# Side-chain replacements in a minibinder for thiamine diphosphokinase

The target is thiamine diphosphokinase from Alphaproteobacteria.

Target sequence: MSRFTLLLGGDLVRTPSLDALISGTRVIAADSGMRHAATLDIVPELWVGDFDSVPQDMIDAYPHVPRRVFPPEKDKTDGELAIAAALEAGATGLTLAGAFGGERPDHMFLHLTQALQLSERGIDARLTSGAQEGLPLALGRRHLFDYPQDMLFSILAFSPLSGLTVEGAKWPLDAVEVAFGSSLTLSNAVDGRLAVTLEKGRALLVAHLLDDGAH

Starting binder sequence: SRIELSPAQRARAERIAKILKRIFARHGKPGDNPQAFEYFVKRFGELLVLNGYSEEDVAKLASKSPKELIALYRELRARTLEMEAALAAQ

Predicted starting complex, target first:
Amino acid sequence: MSRFTLLLGGDLVRTPSLDALISGTRVIAADSGMRHAATLDIVPELWVGDFDSVPQDMIDAYPHVPRRVFPPEKDKTDGELAIAAALEAGATGLTLAGAFGGERPDHMFLHLTQALQLSERGIDARLTSGAQEGLPLALGRRHLFDYPQDMLFSILAFSPLSGLTVEGAKWPLDAVEVAFGSSLTLSNAVDGRLAVTLEKGRALLVAHLLDDGAH
Amino acid sequence: SRIELSPAQRARAERIAKILKRIFARHGKPGDNPQAFEYFVKRFGELLVLNGYSEEDVAKLASKSPKELIALYRELRARTLEMEAALAAQ
């Protein structure tokens, strides 16, 4: 219904699949995540953050984009503020662009857990860098993925998992119990039509998108 | 409501899993996740037992490609799920 794209501070490369994912969405930039606006050839409707580390020339490049300077709340990141702004504006779906990588592994970790939290609240959340994407696994639903043959994927556990079924994969799993900290669910590959079902726990599918033009 | 294997069936499934590991080794390493591979051959062995395969039947699978073996796995899993559903309906 109402989909927003959040431009965050991690890594982002522009791809045809990313363009398709964000097309027609409303866009909010968080702090230094505004740097991706030029890469994507878009203009966000709102720019949130404390702006302490944003170069003045970047601020000057977007004089018509409203800036929301957040109050001095020490416990909220710019990404949290961007999520809050999107939800306030009626978002039912969120694409967290620039959610992976960057210089801050703590920020990346938070983005992953926030996507899970959003999904548990009924918000259609996903993460992307253009080169990877992350999708929360809702419980009891058979998730179907339209990924090409041999695409690398992992299922990242944020808890112990119960009843994890992976079909259409090089290494199928059949309603397995997965201990927290296990590597069982990492480094798999698509073989046919990927489908994933999870009965209990918190997990994220991370796909490493193929560059279809790779030489 | 997964069908449970008897102790004798489990022992047979473990022997079959070892045969499967040798068959897959002939086609190269199974990729970057040895834990997932160990799980896969164990589960495949269980499905073969539940679907009436003998160790001699499994040894004959050495002539199959990895793709054909995965197709067999999917077929046996589907048949086993049907058996489990039929038992739960009783």

All structures and binding effects described here are computed predictions, not measurements.

## 1. Gln35 to Ile

Does changing the binder's Gln35 to Ile improve or worsen binding?

Neither; the prediction is about neutral. Gln35, in helix 2, lies against target Leu184 and hydrogen-bonds to its backbone and to target Ser182. Isoleucine keeps only the packing, and its greasier surface may offset the lost bonds. The starting design remains the incumbent, the best design so far.

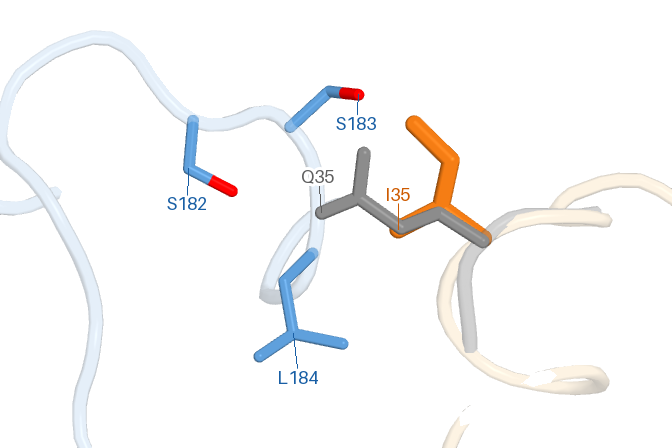
Gln35 to Ile beside target Ser182, Ser183 and Leu184, with the old side chain gray, the new one orange and target residues blue. Dashes in these pictures mark polar contacts in a single prediction; the text counts only contacts that most of the models share.

## 2. Lys67 to Arg

Does Lys67 to Arg, in the binder's helix 4, do anything to binding at all?

Not really; predicted binding is about the same. Neither side chain keeps a lasting contact with the target, and both are positive, so the interface probably changes little. The incumbent stays.

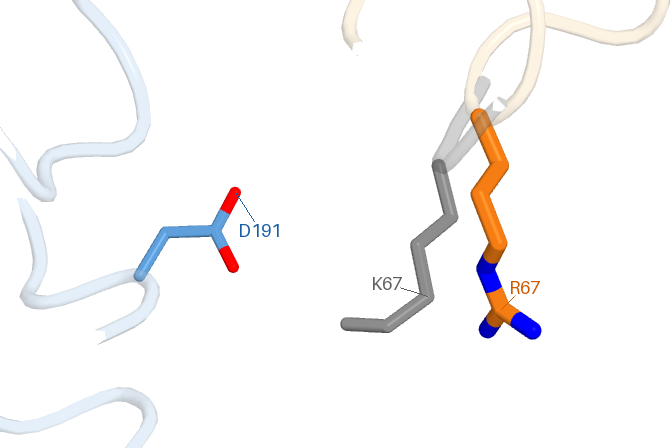
Lys67 to Arg, shown with target Asp191.

## 3. Arg77 to Asn

Is Arg77 to Asn, also in helix 4, a favorable change?

No, it is predicted to be unfavorable. The binder's Arg77 rests against target Glu167 and Asp174, forming salt bridges with both strand residues. With asparagine, the model cannot place the binder reliably. A short, neutral side chain presumably cannot span these acids, and Arg77 is kept.

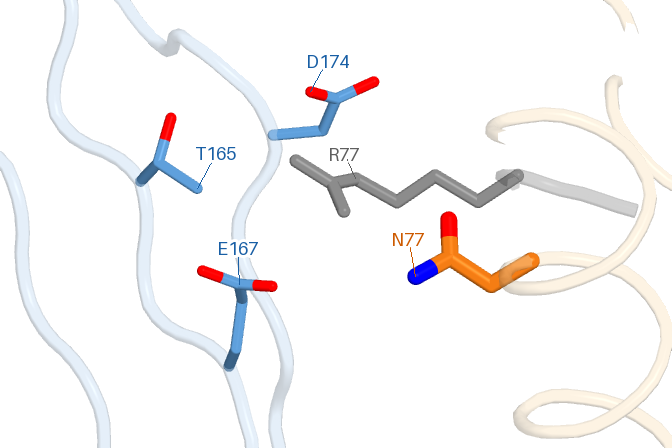
Arg77 to Asn, with target Thr165, Glu167 and Asp174.

## 4. Pro66 to His

Does changing the binder's Pro66 to His damage the interface?

No, predicted binding benefits. Pro66, in helix 4, has no persistent target contact, while histidine grazes target Lys170 and Trp171. Elsewhere, binder Arg74 loses its salt bridge to target Asp191, and binder Arg77 its packing against target Glu167. These contacts do not readily explain the gain. The variant with His66 becomes the incumbent.

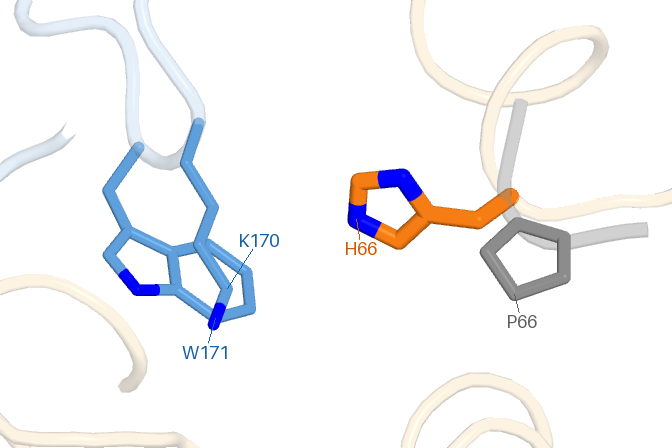
Pro66 to His, with target Lys170 and Trp171.

## 5. Arg2 to Thr

Should we expect Arg2 to Thr, in the binder's N-terminal loop, to boost binding?

No, expect a decline. Arg2 forms a salt bridge with target Asp174 and a hydrogen bond to its backbone. Threonine makes no stable target contact, probably because it lacks both the reach and the charge. Arg2 stays.

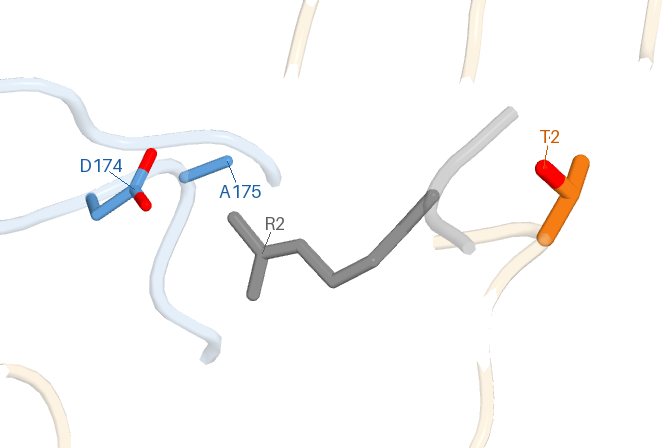
Arg2 to Thr, with target Asp174 and Ala175.

## 6. Arg43 to Thr

What is the binding verdict on Arg43 to Thr, in the binder's helix 2?

Strongly unfavorable: predicted binding is far weaker. Arg43 lies against target Asp174 and pairs with its charge, whereas the threonine variant has no dependable modelled binding position. This suggests that the salt bridge helps anchor helix 2. The incumbent stands.

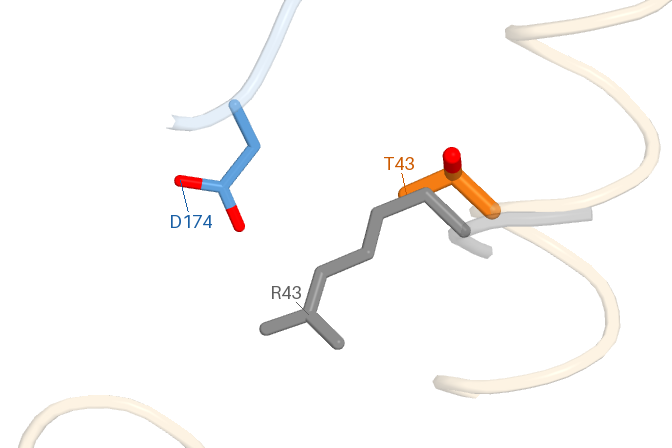
Arg43 to Thr, with target Asp174.

## 7. Arg74 to Trp

Does Arg74 to Trp, in the binder's helix 4, improve or worsen binding?

It worsens predicted binding. In the incumbent, Arg74 only brushes target Gly168 and Asp191. Tryptophan settles against target Glu167 and Pro172, but binder Arg77 loses its salt bridge to Glu167. A bulky, neutral ring may be a poor neighbor for that acid despite the added packing. Arg74 is retained.

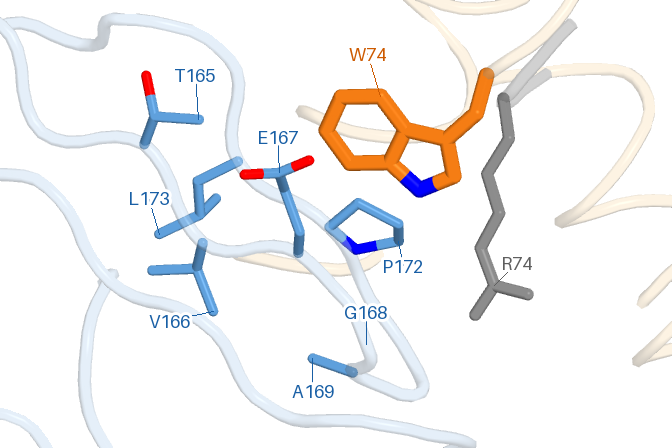
Arg74 to Trp, with target residues including Glu167, Gly168 and Pro172.

## 8. Arg2 to Met

Does changing the binder's Arg2 to Met have any effect on binding?

Yes, it weakens binding in the model. Methionine is long and flexible, yet finds no lasting contact to replace arginine's bonds to target Asp174. Length without charge or hydrogen-bond donors appears insufficient in this loop, and the incumbent is unchanged.

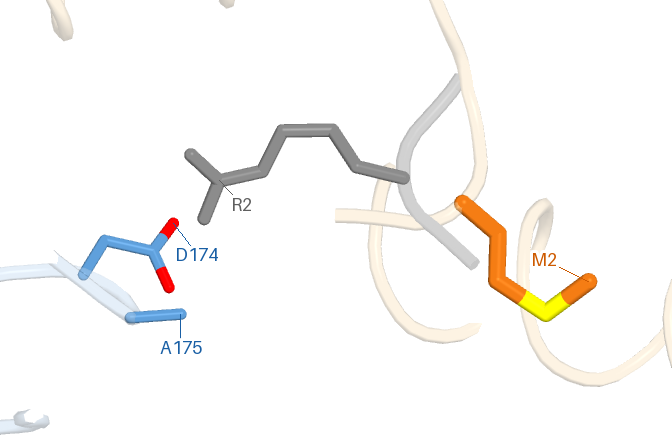
Arg2 to Met, with target Asp174 and Ala175.

## 9. Arg2 to Leu

Is Arg2 to Leu, at the same binder position, favorable for binding?

No, the prediction is unfavorable. Leucine gives up the salt bridge and backbone hydrogen bond to target Asp174 and gains no steady partner. A hydrocarbon side chain probably has little to offer this acidic spot, so the replacement is dropped.

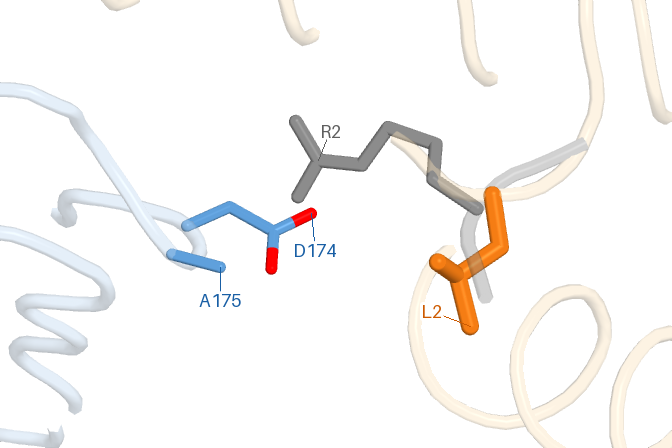
Arg2 to Leu, with target Asp174 and Ala175.

## 10. Arg77 to Pro

Does changing the binder's Arg77 to Pro harm the interface?

Yes, predicted binding suffers greatly. The side chain that bridges target Glu167 and Asp174 is gone, and the binder's placement becomes uncertain. Proline also lacks the backbone NH used in helical hydrogen bonding, so strain in helix 4 may add to the loss of charge. Arg77 stays.

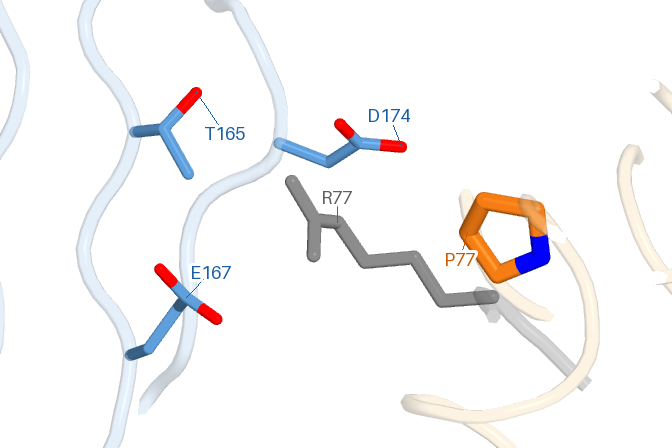
Arg77 to Pro, with target Thr165, Glu167 and Asp174.

## 11. Ala36 to Gly

Should Ala36 to Gly, in the binder's helix 2, boost binding?

No, a decline is expected. Alanine's methyl group sits against target Trp171. Glycine only skims target Trp171 and Leu184, and binder Asn33 loses its hydrogen bond to the backbone of target Ser183. The methyl probably fills a small space, and glycine may also loosen the helix. Ala36 is kept.

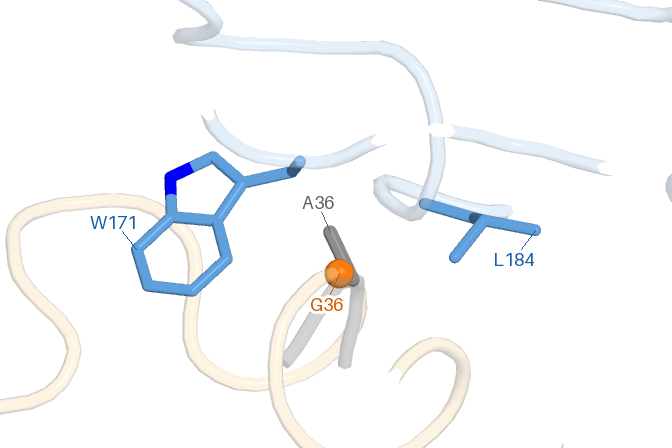
Ala36 to Gly, with target Trp171 and Leu184.

## 12. Arg2 to Ser

What is the verdict on changing the binder's Arg2 to Ser?

Unfavorable: weaker predicted binding. Serine can hydrogen-bond, but keeps no hold on target Asp174. With threonine, methionine and leucine also falling short, this loop position seems to need arginine's combination of reach, charge and donors. The incumbent stays.

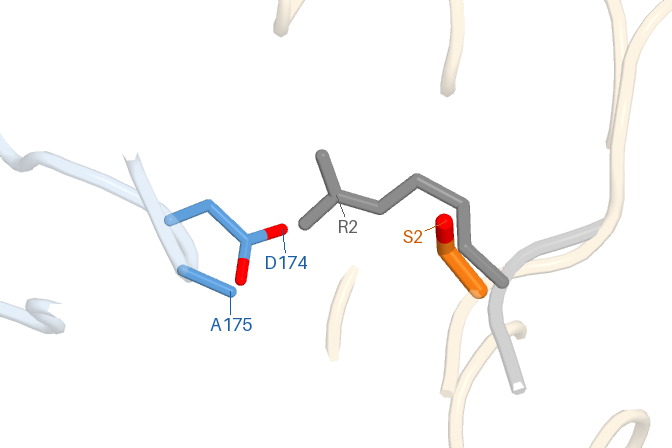
Arg2 to Ser, with target Asp174 and Ala175.

## 13. Gly28 to Met

Does Gly28 to Met, in the loop after the binder's helix 1, improve or worsen binding?

It improves predicted binding by a large margin. Glycine has no regular target contact, whereas methionine lies against target Trp171. Nearby, binder Asp32 gains packing with target Lys170, and binder Asn33 with target Leu186 and Ser187, although binder Arg77 loses its salt bridge to target Glu167.

A flexible, nonpolar side chain plausibly buries more of the indole ring and helps the loop settle onto the target. This variant, carrying Met28 and His66, becomes the incumbent.

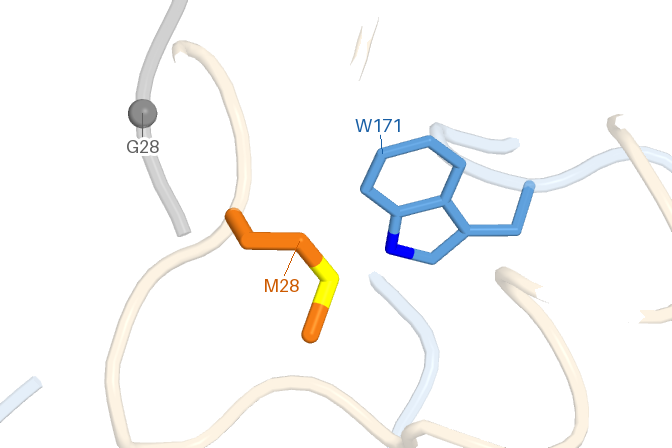
Gly28 to Met beside target Trp171, with the old binder superimposed on the new pose.

## 14. Phe37 to Met

Does Phe37 to Met, in the binder's helix 2, affect binding at all?

Yes, it strengthens predicted binding. Both side chains rest against target Trp171, but methionine may adapt to it better than a rigid ring does. Binder Gln35 gains a hydrogen bond to target Ser182, and binder Arg77 recovers its salt bridge to target Glu167.

In exchange, Gln35 loses its bond to the backbone of target Leu184, and binder Asn33 and Tyr39 lose packing with target Leu186 and Leu173, respectively. These mixed shifts leave the cause uncertain. Met37 joins Met28 and His66 in the incumbent.

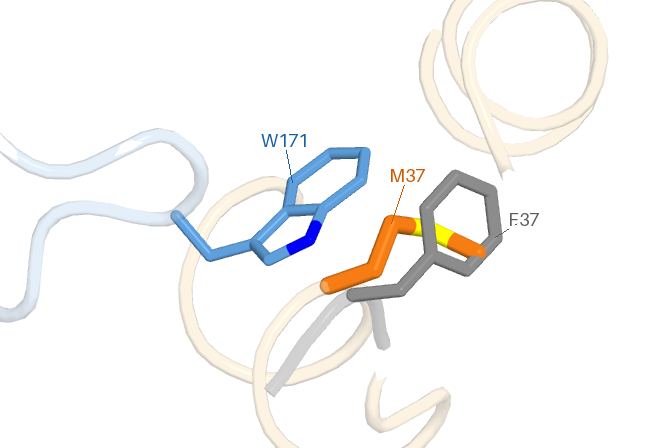
Phe37 to Met, with target Trp171.

## 15. His66 to Arg

Is His66 to Arg, in the binder's helix 4, a favorable change?

It is predicted to be about neutral. In the incumbent, His66 lies against target Lys170 and hydrogen-bonds to its backbone. Arginine does both and adds a salt bridge to target Asp191. Binder Tyr39 gains contacts with target Leu173, Asp174 and Val176, while binder Gln35 loses its bond to target Ser182.

The additions bring no clear benefit, perhaps because the shared contact with Lys170 matters most. His66 stays.

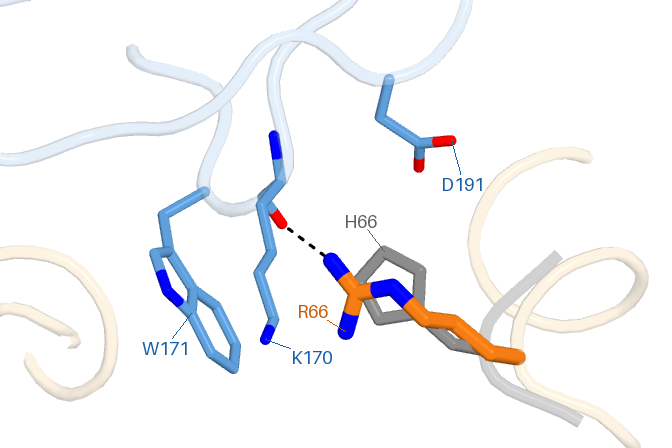
His66 to Arg, with target Lys170, Trp171 and Asp191.

## 16. Arg77 to Pro, alongside Met28 and Met37

Does Arg77 to Pro damage the interface now that the binder carries Met28 and Met37?

Yes, binding is again predicted to suffer greatly. Proline has no sustained target contact, so the salt bridges to target Glu167 and Asp174 vanish. Binder Gln35 also loses its bond to target Ser182, while binder Tyr39 gains packing with target Leu173 and Val176. The methionines apparently cannot make up for this loss in helix 4, and the incumbent stands.

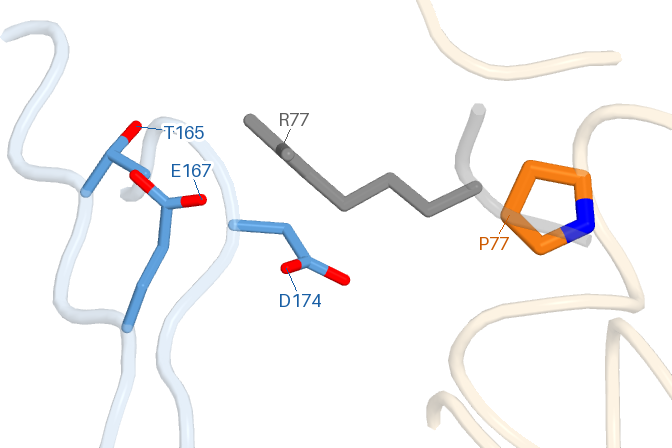
Arg77 to Pro, shown with target Thr165, Glu167 and Asp174.

## 17. Tyr73 to Lys

Should we expect a boost from Tyr73 to Lys, in the binder's helix 4?

No, expect a steep decline. Tyrosine lies against target Pro172, whereas lysine forms a salt bridge with target Asp174. Binder Arg2 loses its bonds to that aspartate, and binder Asn33 its bond to the backbone of target Leu184. New packing by binder Tyr39 and His66 does not compensate.

Lysine probably sacrifices a good aromatic contact with proline only to compete for an acid that already has partners. Tyr73 is kept.

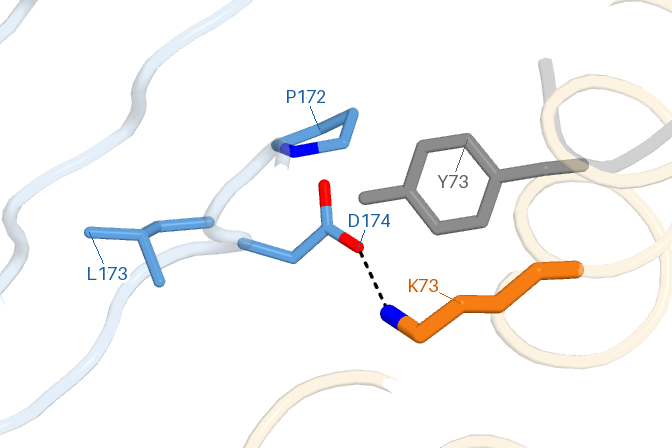
Tyr73 to Lys, with target Pro172, Leu173 and Asp174.

## 18. Ala36 to Phe

What is the binding verdict on Ala36 to Phe, in the binder's helix 2?

Strongly unfavorable: far weaker predicted binding. Alanine meets target Trp171, while phenylalanine also presses on target Leu173 and the stretch from Leu184 to Asn188. Binder Asp32 loses its packing with target Lys170, and binder Gln35 its bond to target Ser182.

The extra contacts probably reflect crowding. Since glycine also fares worse, the space seems suited to a methyl group, and Ala36 stays.

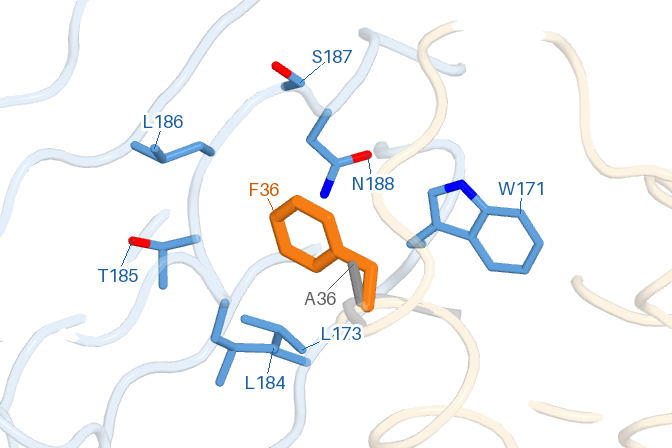
Ala36 to Phe, with target Trp171, Leu173 and Leu184 through Asn188.

## The resulting design and what the target favors

The best design overall combines Gly28 to Met, Phe37 to Met and Pro66 to His. It ranks far above the start in predicted binding, and its interface is modelled with confidence.

Final binder sequence: SRIELSPAQRARAERIAKILKRIFARHMKPGDNPQAMEYFVKRFGELLVLNGYSEEDVAKLASKSHKELIALYRELRARTLEMEAALAAQ

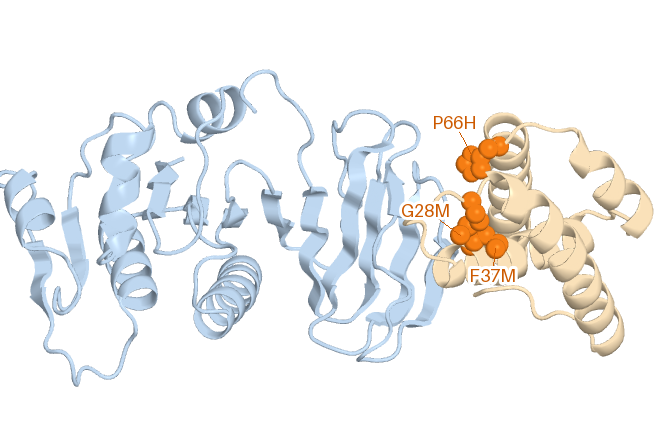
The whole final complex, with the target pale blue, the binder pale orange and the side chains that differ from the start as orange spheres.

The predictions favor long, positive side chains at the target's acidic strand residues. Binder Arg2, Arg43 and Arg77 converge on target Asp174, and Arg77 also reaches target Glu167. Every uncharged replacement tried at these positions lowers predicted binding.

Around target Trp171 and Pro172, they favor well-fitted nonpolar and aromatic groups. Binder Phe24, Met28, Ala36, Met37 and Phe40 surround the tryptophan, with methionine preferred to glycine at 28 and to phenylalanine at 37. Binder Phe40, Ile70 and Tyr73 cover the proline.

Polar side chains engage the backbone of the target's loops. Binder Asn33 bonds to target Ser183, Leu184 and Leu186, though no variant tests it, and either histidine or arginine at binder position 66 serves target Lys170. Binder position 35 tolerates isoleucine in the starting design.

The predictions argue against proline at binder position 77, glycine or a bulky ring at 36, tryptophan at 74 and lysine at 73. Added contacts tend not to pay when they come with crowding or competition for an existing partner.